The target is a MerR family transcriptional regulator from Micromonosporaceae.

Target sequence: MVVVIVRIGELAARTGASVRSLRYYEEQGLLTAERDPAGRRRYAESAVARVALIRRGFSASLSSRVIADLLPLLEAECLPRLRALLDAERERLEAQIDAMTQARVRLDEVIAIATDPTWTCDT

Starting minibinder sequence: MFDFDRAVEFIDARVIEANGDVSDEELEALAAEAHERYPGVDPDEVRAFARHRLDEVIERLRQQ

Structure prediction before any mutation:
């Protein structure tokens, strides 16, 4: 049996995550390391794919709590629960987009007020 | 590359530069600035990383 061990620097290089991000993932319970006798972090080869998924989750504006729920569903290939979780997160993002769209409309109204050419910046 | 990684590096640099001497108010301001620079990341997550990193630095200094 061949066991592949990945150190934190190699994991960072292979995934594009920083070492500090990887330690944060551990703190949030998203990633697990073993310690060698010198106290250095060691990861299974599967950690490469797991980190890639974590990074994609953060890039989609998911919280670490949502990602923690997401990863076991992906591993279990539990499509109904995975879809339910992702659909809920999609709805949350759609609501944020709508809110930001309305904020931009309101700002355009403020900009329209600020067209008075008599308003100047005095020294 | 990804906005979270960039926010992480931005925060880390400031915490290290301050040698962990960051008040709660300064930490909130730092997290807010990181989110302004990298808005594709959940602002609560950015704050959580900032707290995590500050606590790490403080703990390391206590062990010295």
């Amino acid at each position: 049996m061949v066991v592949v061990i990945v150190r934190i620097g190699e994991l960072a290089a292979r995934t594009g995550a920083s070492v500090r991000s990887l330690r944060y993932y551990e703190e949030q319970g998203l990633l697990t390391a073993e310690r060698d006798p010198a106290g250095r972090r060691r990861y299974a080869e599967s950690a490469v794919a797991r980190v890639a998924l974590i990074r994609r989750g953060f890039s989609a504006s998911l919280s670490s709590r949502v990602i923690a729920d997401l990863l076991p569903l992906l591993e279990a290939e539990c499509l109904p629960r995975l879809r339910a979780l992702l659909d809920a997160e999609r709805e949350r993002l759609e609501a944020q987009i709508d809110a930001m769209t309305q904020a931009r409309v309101r700002l355009d109204e403020v900009i329209a007020i600020a067209t008075d050419p008599t308003w100047t910046c005095d020294t | 590359m990804f906005d979270f990684d960039r926010a992480v590096e931005f925060i880390d640099a400031r915490v290290i530069e301050a040698n962990g001497d960051v008040s709660d108010e300064e930490l909130e301001a730092l997290a807010a600035e990181a989110h302004e620079r990298y808005p594709g990341v959940d602002p609560d997550e950015v704050r959580a990383f900032a707290r995590h990193r500050l606590d790490e630095v403080i703990e390391r200094l206590r062990q010295q």

Every structure and binding outcome described here comes from computation, not measurement.

The first variant combines F2Y and D5S, and its predicted engagement of the target is greatly reduced relative to the starting design. Before the edits, binder F2 rests against target R55 and S59, while binder D5, on the first helix, forms a salt bridge with target R55 and a hydrogen bond with target S21. The variant cannot be placed reliably on the target. Losing the negative charge beside an arginine is a plausible cause, although the added tyrosine hydroxyl may also contribute.

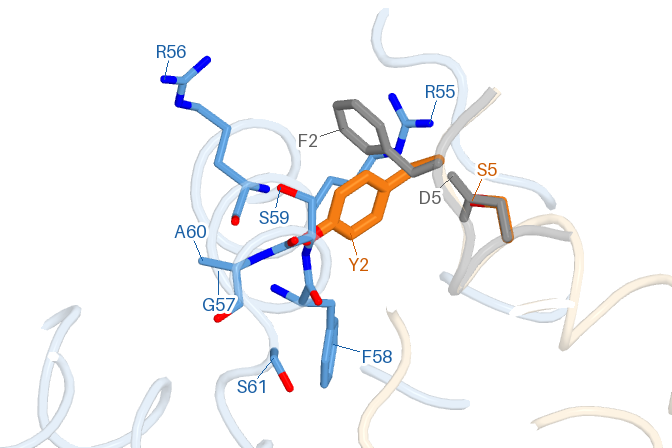
F2Y and D5S laid onto the earlier pose near target R55, F58 and S59, with old side chains in gray, new ones in orange and target residues in blue. The close-ups each come from a single predicted structure, whose polar contacts are dashed; the text follows the consensus of the predictions, so the two can differ.

R60E is evaluated next, and the prediction is favorable. Binder R60, on the third helix, has no consistent contact with the target, whereas E60 just reaches target R23. So light a contact suggests that the benefit is electrostatic, with an attractive charge replacing a repulsive one near the arginine. This variant becomes the running best.

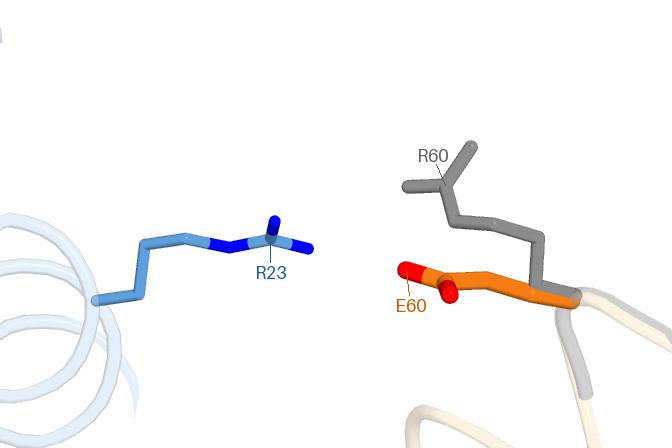
R60E shown with target R23.

Swapping in V8W and E9I gives a much weaker predicted binder. Binder V8 only grazes target S18, R20 and S21, and binder E9 makes no lasting contact. No dependable bound arrangement emerges after the edits. Tryptophan may be too large for the space beside these target residues, but its effect cannot be separated from the loss of the neighboring glutamate.

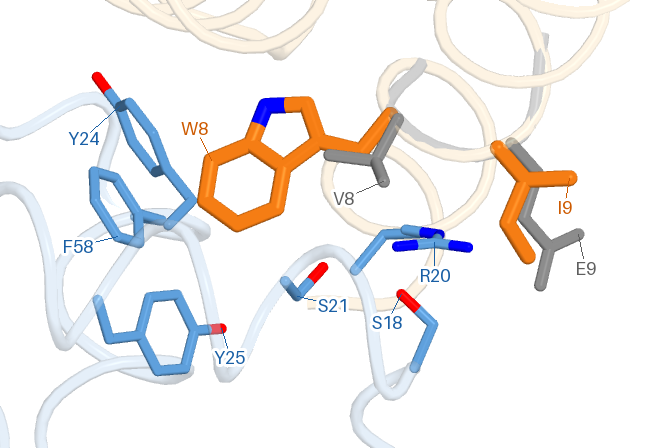
V8W and E9I superimposed on the earlier pose, near target S18, R20, S21 and Y24.

After V8E and D42I, binding is expected to be reduced. Binder E8 gains a hydrogen bond to target S21. In a binder loop, D42 had bonded through its backbone to target S61; I42 instead lies against target S61, L62 and S63, and the backbone of binder G40 takes up a bond to S61. These added contacts do not explain the decline, and neither edit is kept.

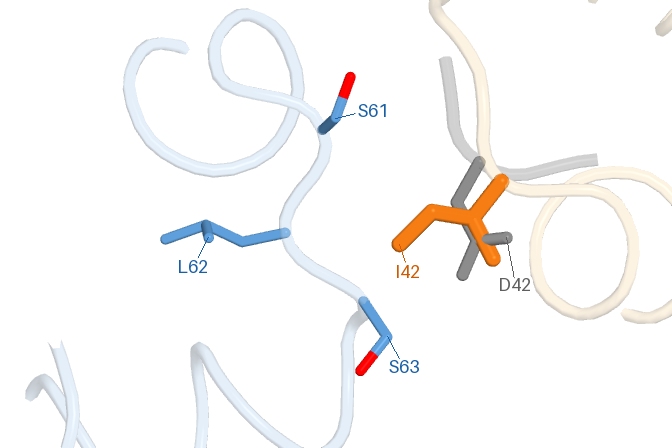
D42I beside target S61, L62 and S63.

The predicted effect of H52K is a large loss of target engagement. Binder H52 sits against target Y24 and E27, and with lysine there the complex is no longer modelled with confidence. A positive charge might seem well suited to target E27, so the result suggests that the compact, flat histidine ring against the tyrosine matters more than a possible charge pair.

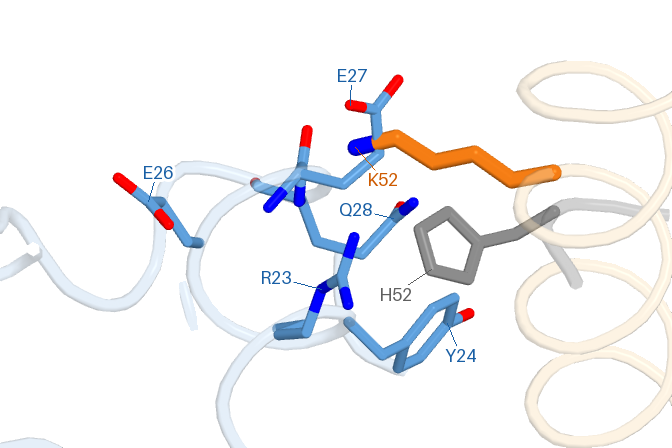
H52K laid onto the earlier pose, with target R23, Y24, E27 and Q28.

For F4S, the computed verdict is strongly unfavorable. Binder F4 extends from the first helix to meet the aromatic rings of target Y24 and F58, whereas the serine variant finds no convincing position on the target. A small polar side chain probably cannot cover this hydrophobic patch.

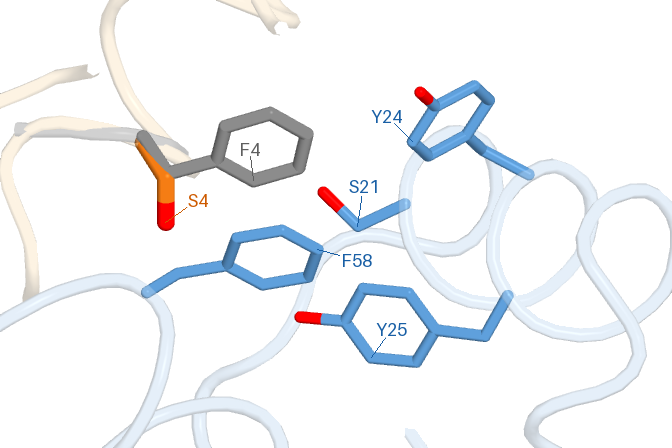
F4S superimposed on the earlier pose, with target Y24, Y25 and F58.

With E45S and F49H swapped in, the binder is predicted to be far weaker. Binder E45 hydrogen bonds to target Y24 and to both the side chain and backbone of target S64, and also touches target F58 and S63. Binder F49 leans on target Y24. The variant's placement is too uncertain to assign new contacts. Serine likely falls short of the acid's partners, while histidine makes the surface facing the tyrosine more polar, and either change could be costly.

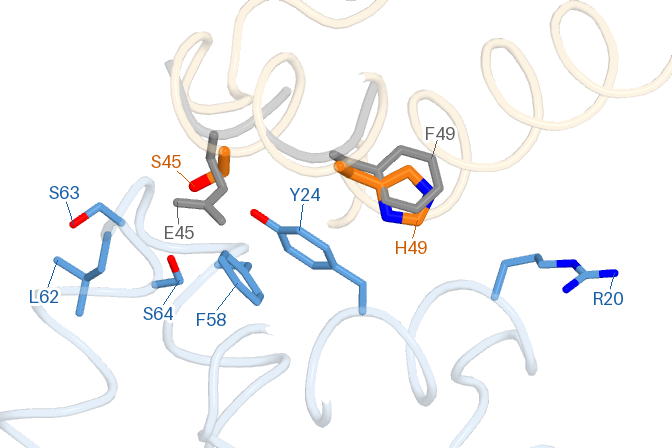
E45S and F49H laid onto the earlier pose, near target Y24, F58, S63 and S64.

Predicted binding after D42L and E45A is sharply reduced, again without a trustworthy model of the complex. Alanine cannot supply the side-chain hydrogen bonds that binder E45 makes to target Y24 and S64. The bond from binder D42 to target S61 uses the backbone and could in principle survive, which makes E45A the likelier cause, though it is not tested alone.

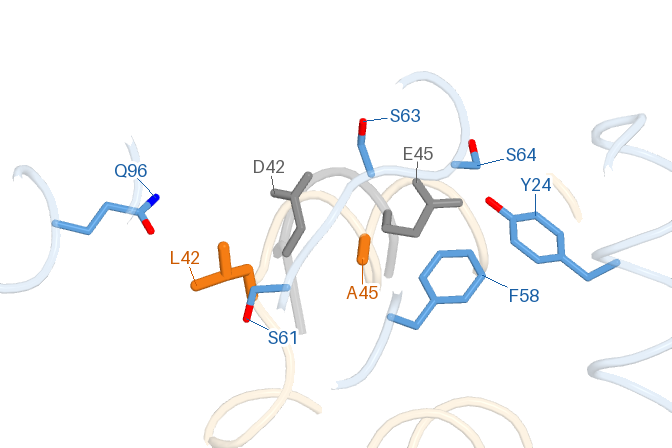
E45A and D42L with target Y24, F58, S61 and S64.

Together, F2L and E45Y greatly lower modelled engagement of the target. Leucine replaces the binder ring that lies against target R55 and S59, and tyrosine puts a bulky neutral ring where the acid meets target Y24 and S64. The new contacts cannot be read reliably, but disruption of that polar site is a reasonable inference. The running best still carries only R60E.

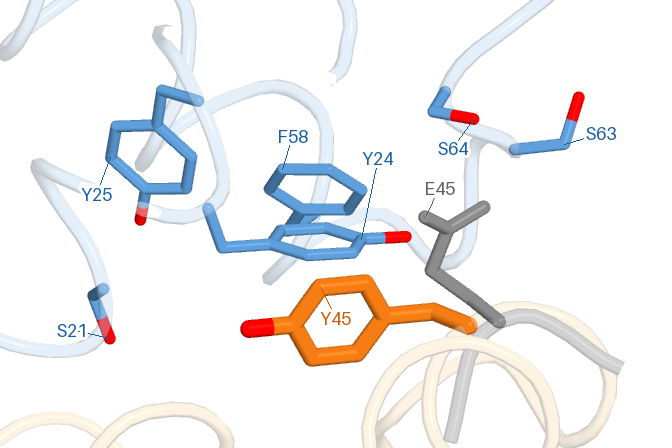
E45Y among target Y24, Y25, F58 and S64.

The pair E45D and R53I receives a favorable prediction. Binder D45 keeps the hydrogen bonds to target Y24 and S64, including the one to the backbone, although it gives up the close fit against target Y24, F58 and S63. Binder R53 had held a positive charge near target R20, which I53 only brushes. Elsewhere, binder G40 gains a backbone bond to target S61, binder D42 meets target S63, and binder H52 meets target R23. Relieving repulsion while preserving the carboxylate would account for the gain, but neither edit is isolated. Both are carried forward.

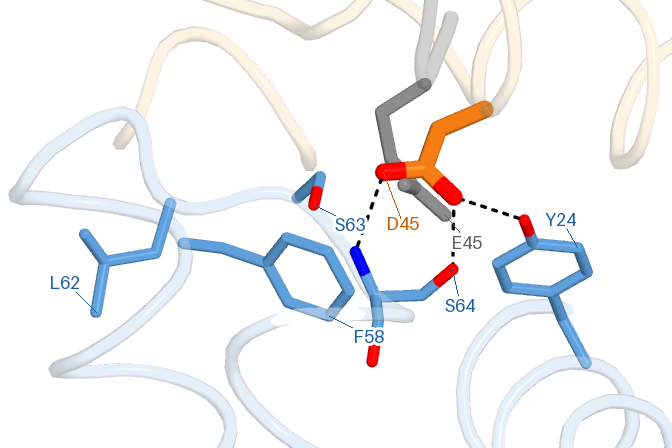
E45D with target Y24, F58, S63 and S64.

Introducing F4L and D45E leaves a weaker predicted binder. Binder F4 contacts target Y24, Y25 and F58 in the running best, but L4 retains only F58. Binder E45 recovers its broader packing with the same hydrogen bonds. Binder F49 also gains contact with target S21 and binder H52 bonds to the backbone of target R20, while binder D42 parts from target S63. Reduced coverage of the tyrosines would agree with the F4S result, although the longer acid may share responsibility. F4 and D45 stay.

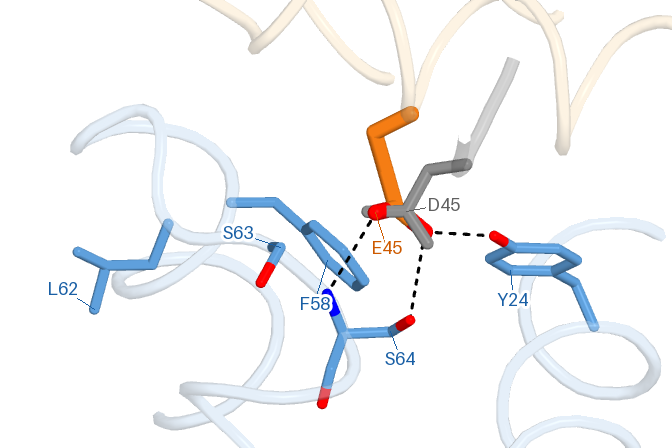
D45E with target Y24, F58, S63 and S64.

Following D5A and D42E, computed binding falls steeply. Binder A5 loses the salt bridge to target R55 and scarcely reaches it. Binder E42 stays against target S63 and adds a salt bridge to target R92. Meanwhile, binder F2 comes away from target R55 and S59, and binder D45 loses its bond to target Y24. The new charge pair apparently cannot make up for this loosening of the existing interface.

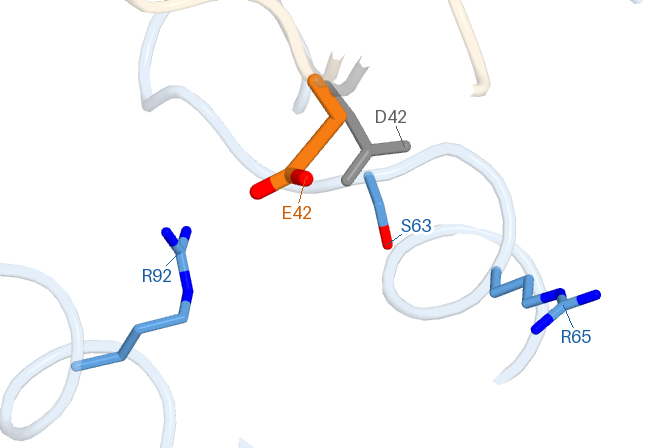
D42E with target S63, R65 and R92.

The combined effect of F2S and F49L is improved predicted engagement. Binder S2 still touches target S59 but no longer R55, and binder L49 takes over the contact with target Y24. Neither position appears to need an aromatic ring, although the contacts do not show why the smaller residues do better. Both edits enter the running best.

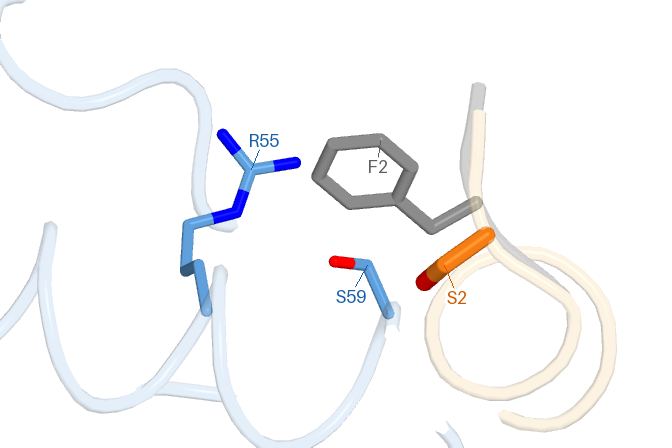
F2S beside target R55 and S59.

When D5Q and E60Q are evaluated together, the prediction is strongly unfavorable. In the running best, binder D5 pairs with target R55, and binder E60 now forms salt bridges with target R20 and R23. Q5 instead hydrogen bonds to target S21, and Q60 only skims R20 and R23. Glutamine is polar but neutral, so the result suggests that charge itself matters at one or both positions.

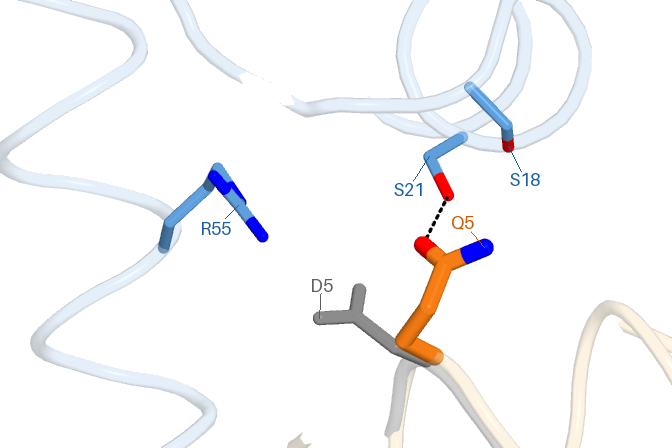
D5Q with target S18, S21 and R55.

With E56R swapped in, the design is expected to bind about as well as the running best. Binder E56 forms salt bridges with target R20 and R23, whereas R56 lies against R23 and brings like charges together. The contacts do not explain why this reversal is tolerated, though the binder's other acids near these arginines may suffice. The edit is not retained.

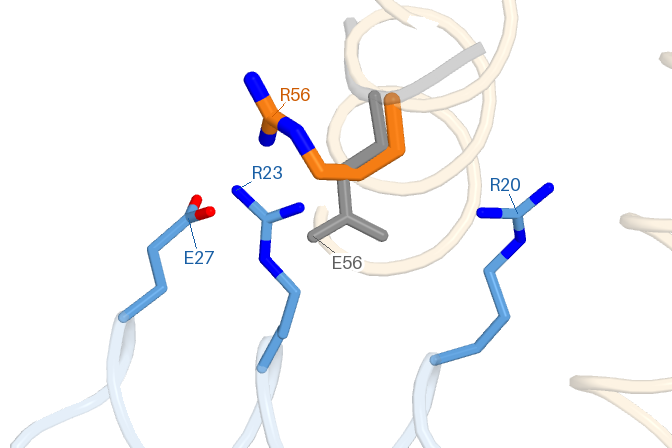
E56R with target R20, R23 and E27.

Predicted binding after E56D is essentially unchanged. Binder D56 preserves the salt bridges to target R20 and R23 but loses the glutamate's packing against them. Taken with E56R, this suggests that neither length nor charge is critical here in this background, and E56 remains.

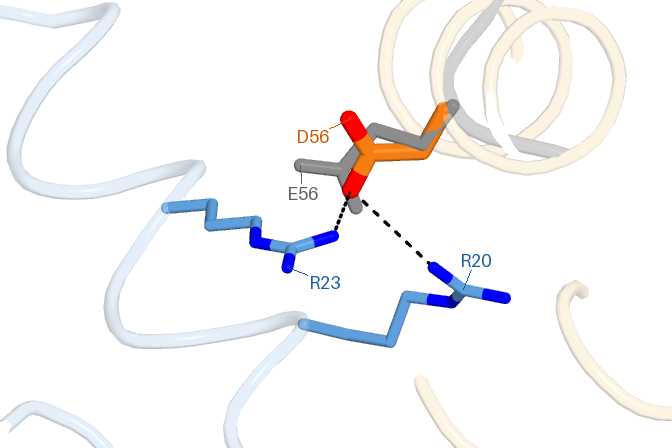
E56D with target R20 and R23.

L49Q has a large adverse effect on predicted engagement. Both leucine and glutamine at this binder position lie against target Y24, so the contact itself persists. The difference is probably chemical: a polar amide is costlier to bury against the ring than a hydrocarbon side chain. That reading fits the acceptance of phenylalanine and leucine here, and the poor result of the variant containing F49H.

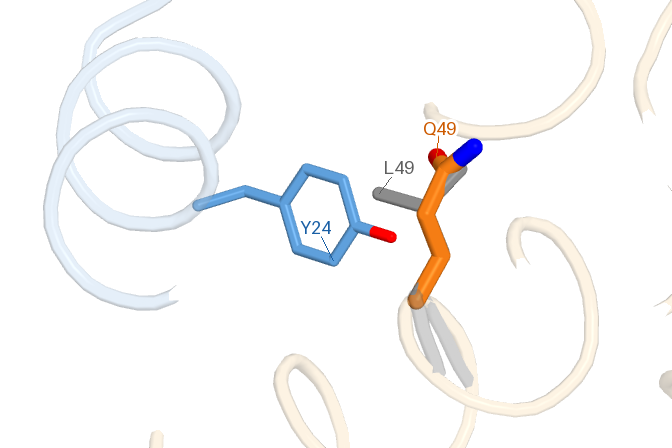
L49Q beside target Y24.

The best design overall carries F2S, E45D, F49L, R53I and R60E. Its interface is modelled with confidence, and its predicted binding is far better than that of the starting design.

Final sequence: MSDFDRAVEFIDARVIEANGDVSDEELEALAAEAHERYPGVDPDDVRALARHILDEVIEELRQQ

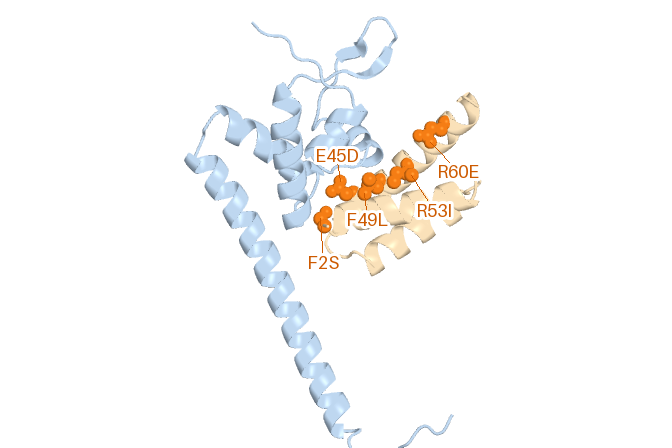
The whole final complex, with the target in pale blue, the binder in pale orange and side chains that differ from the start as orange spheres.

The predictions favor a binder that covers the target's aromatic patch and surrounds it with well-placed acids. Single edits give the clearest evidence around target Y24: binder position 4 favors phenylalanine, which spans target Y24, Y25 and F58, position 49 a hydrophobic side chain such as leucine, and position 52 histidine over lysine. Paired edits suggest that binder position 45 needs a carboxylate to bond with target Y24 and S64, and that position 5 should keep an acid facing target R55.

Opposite target R20 and R23, the predictions prefer glutamate to arginine at binder position 60 and, less directly, a neutral residue at position 53, while position 56 is permissive and position 2 can be small. The changes to avoid are polar replacements at binder positions 4 and 49, lysine at 52, removal of the acids at 5 and 45, and possibly great bulk at 8. Extra contacts from binder position 42 do not rescue the variants that gain them.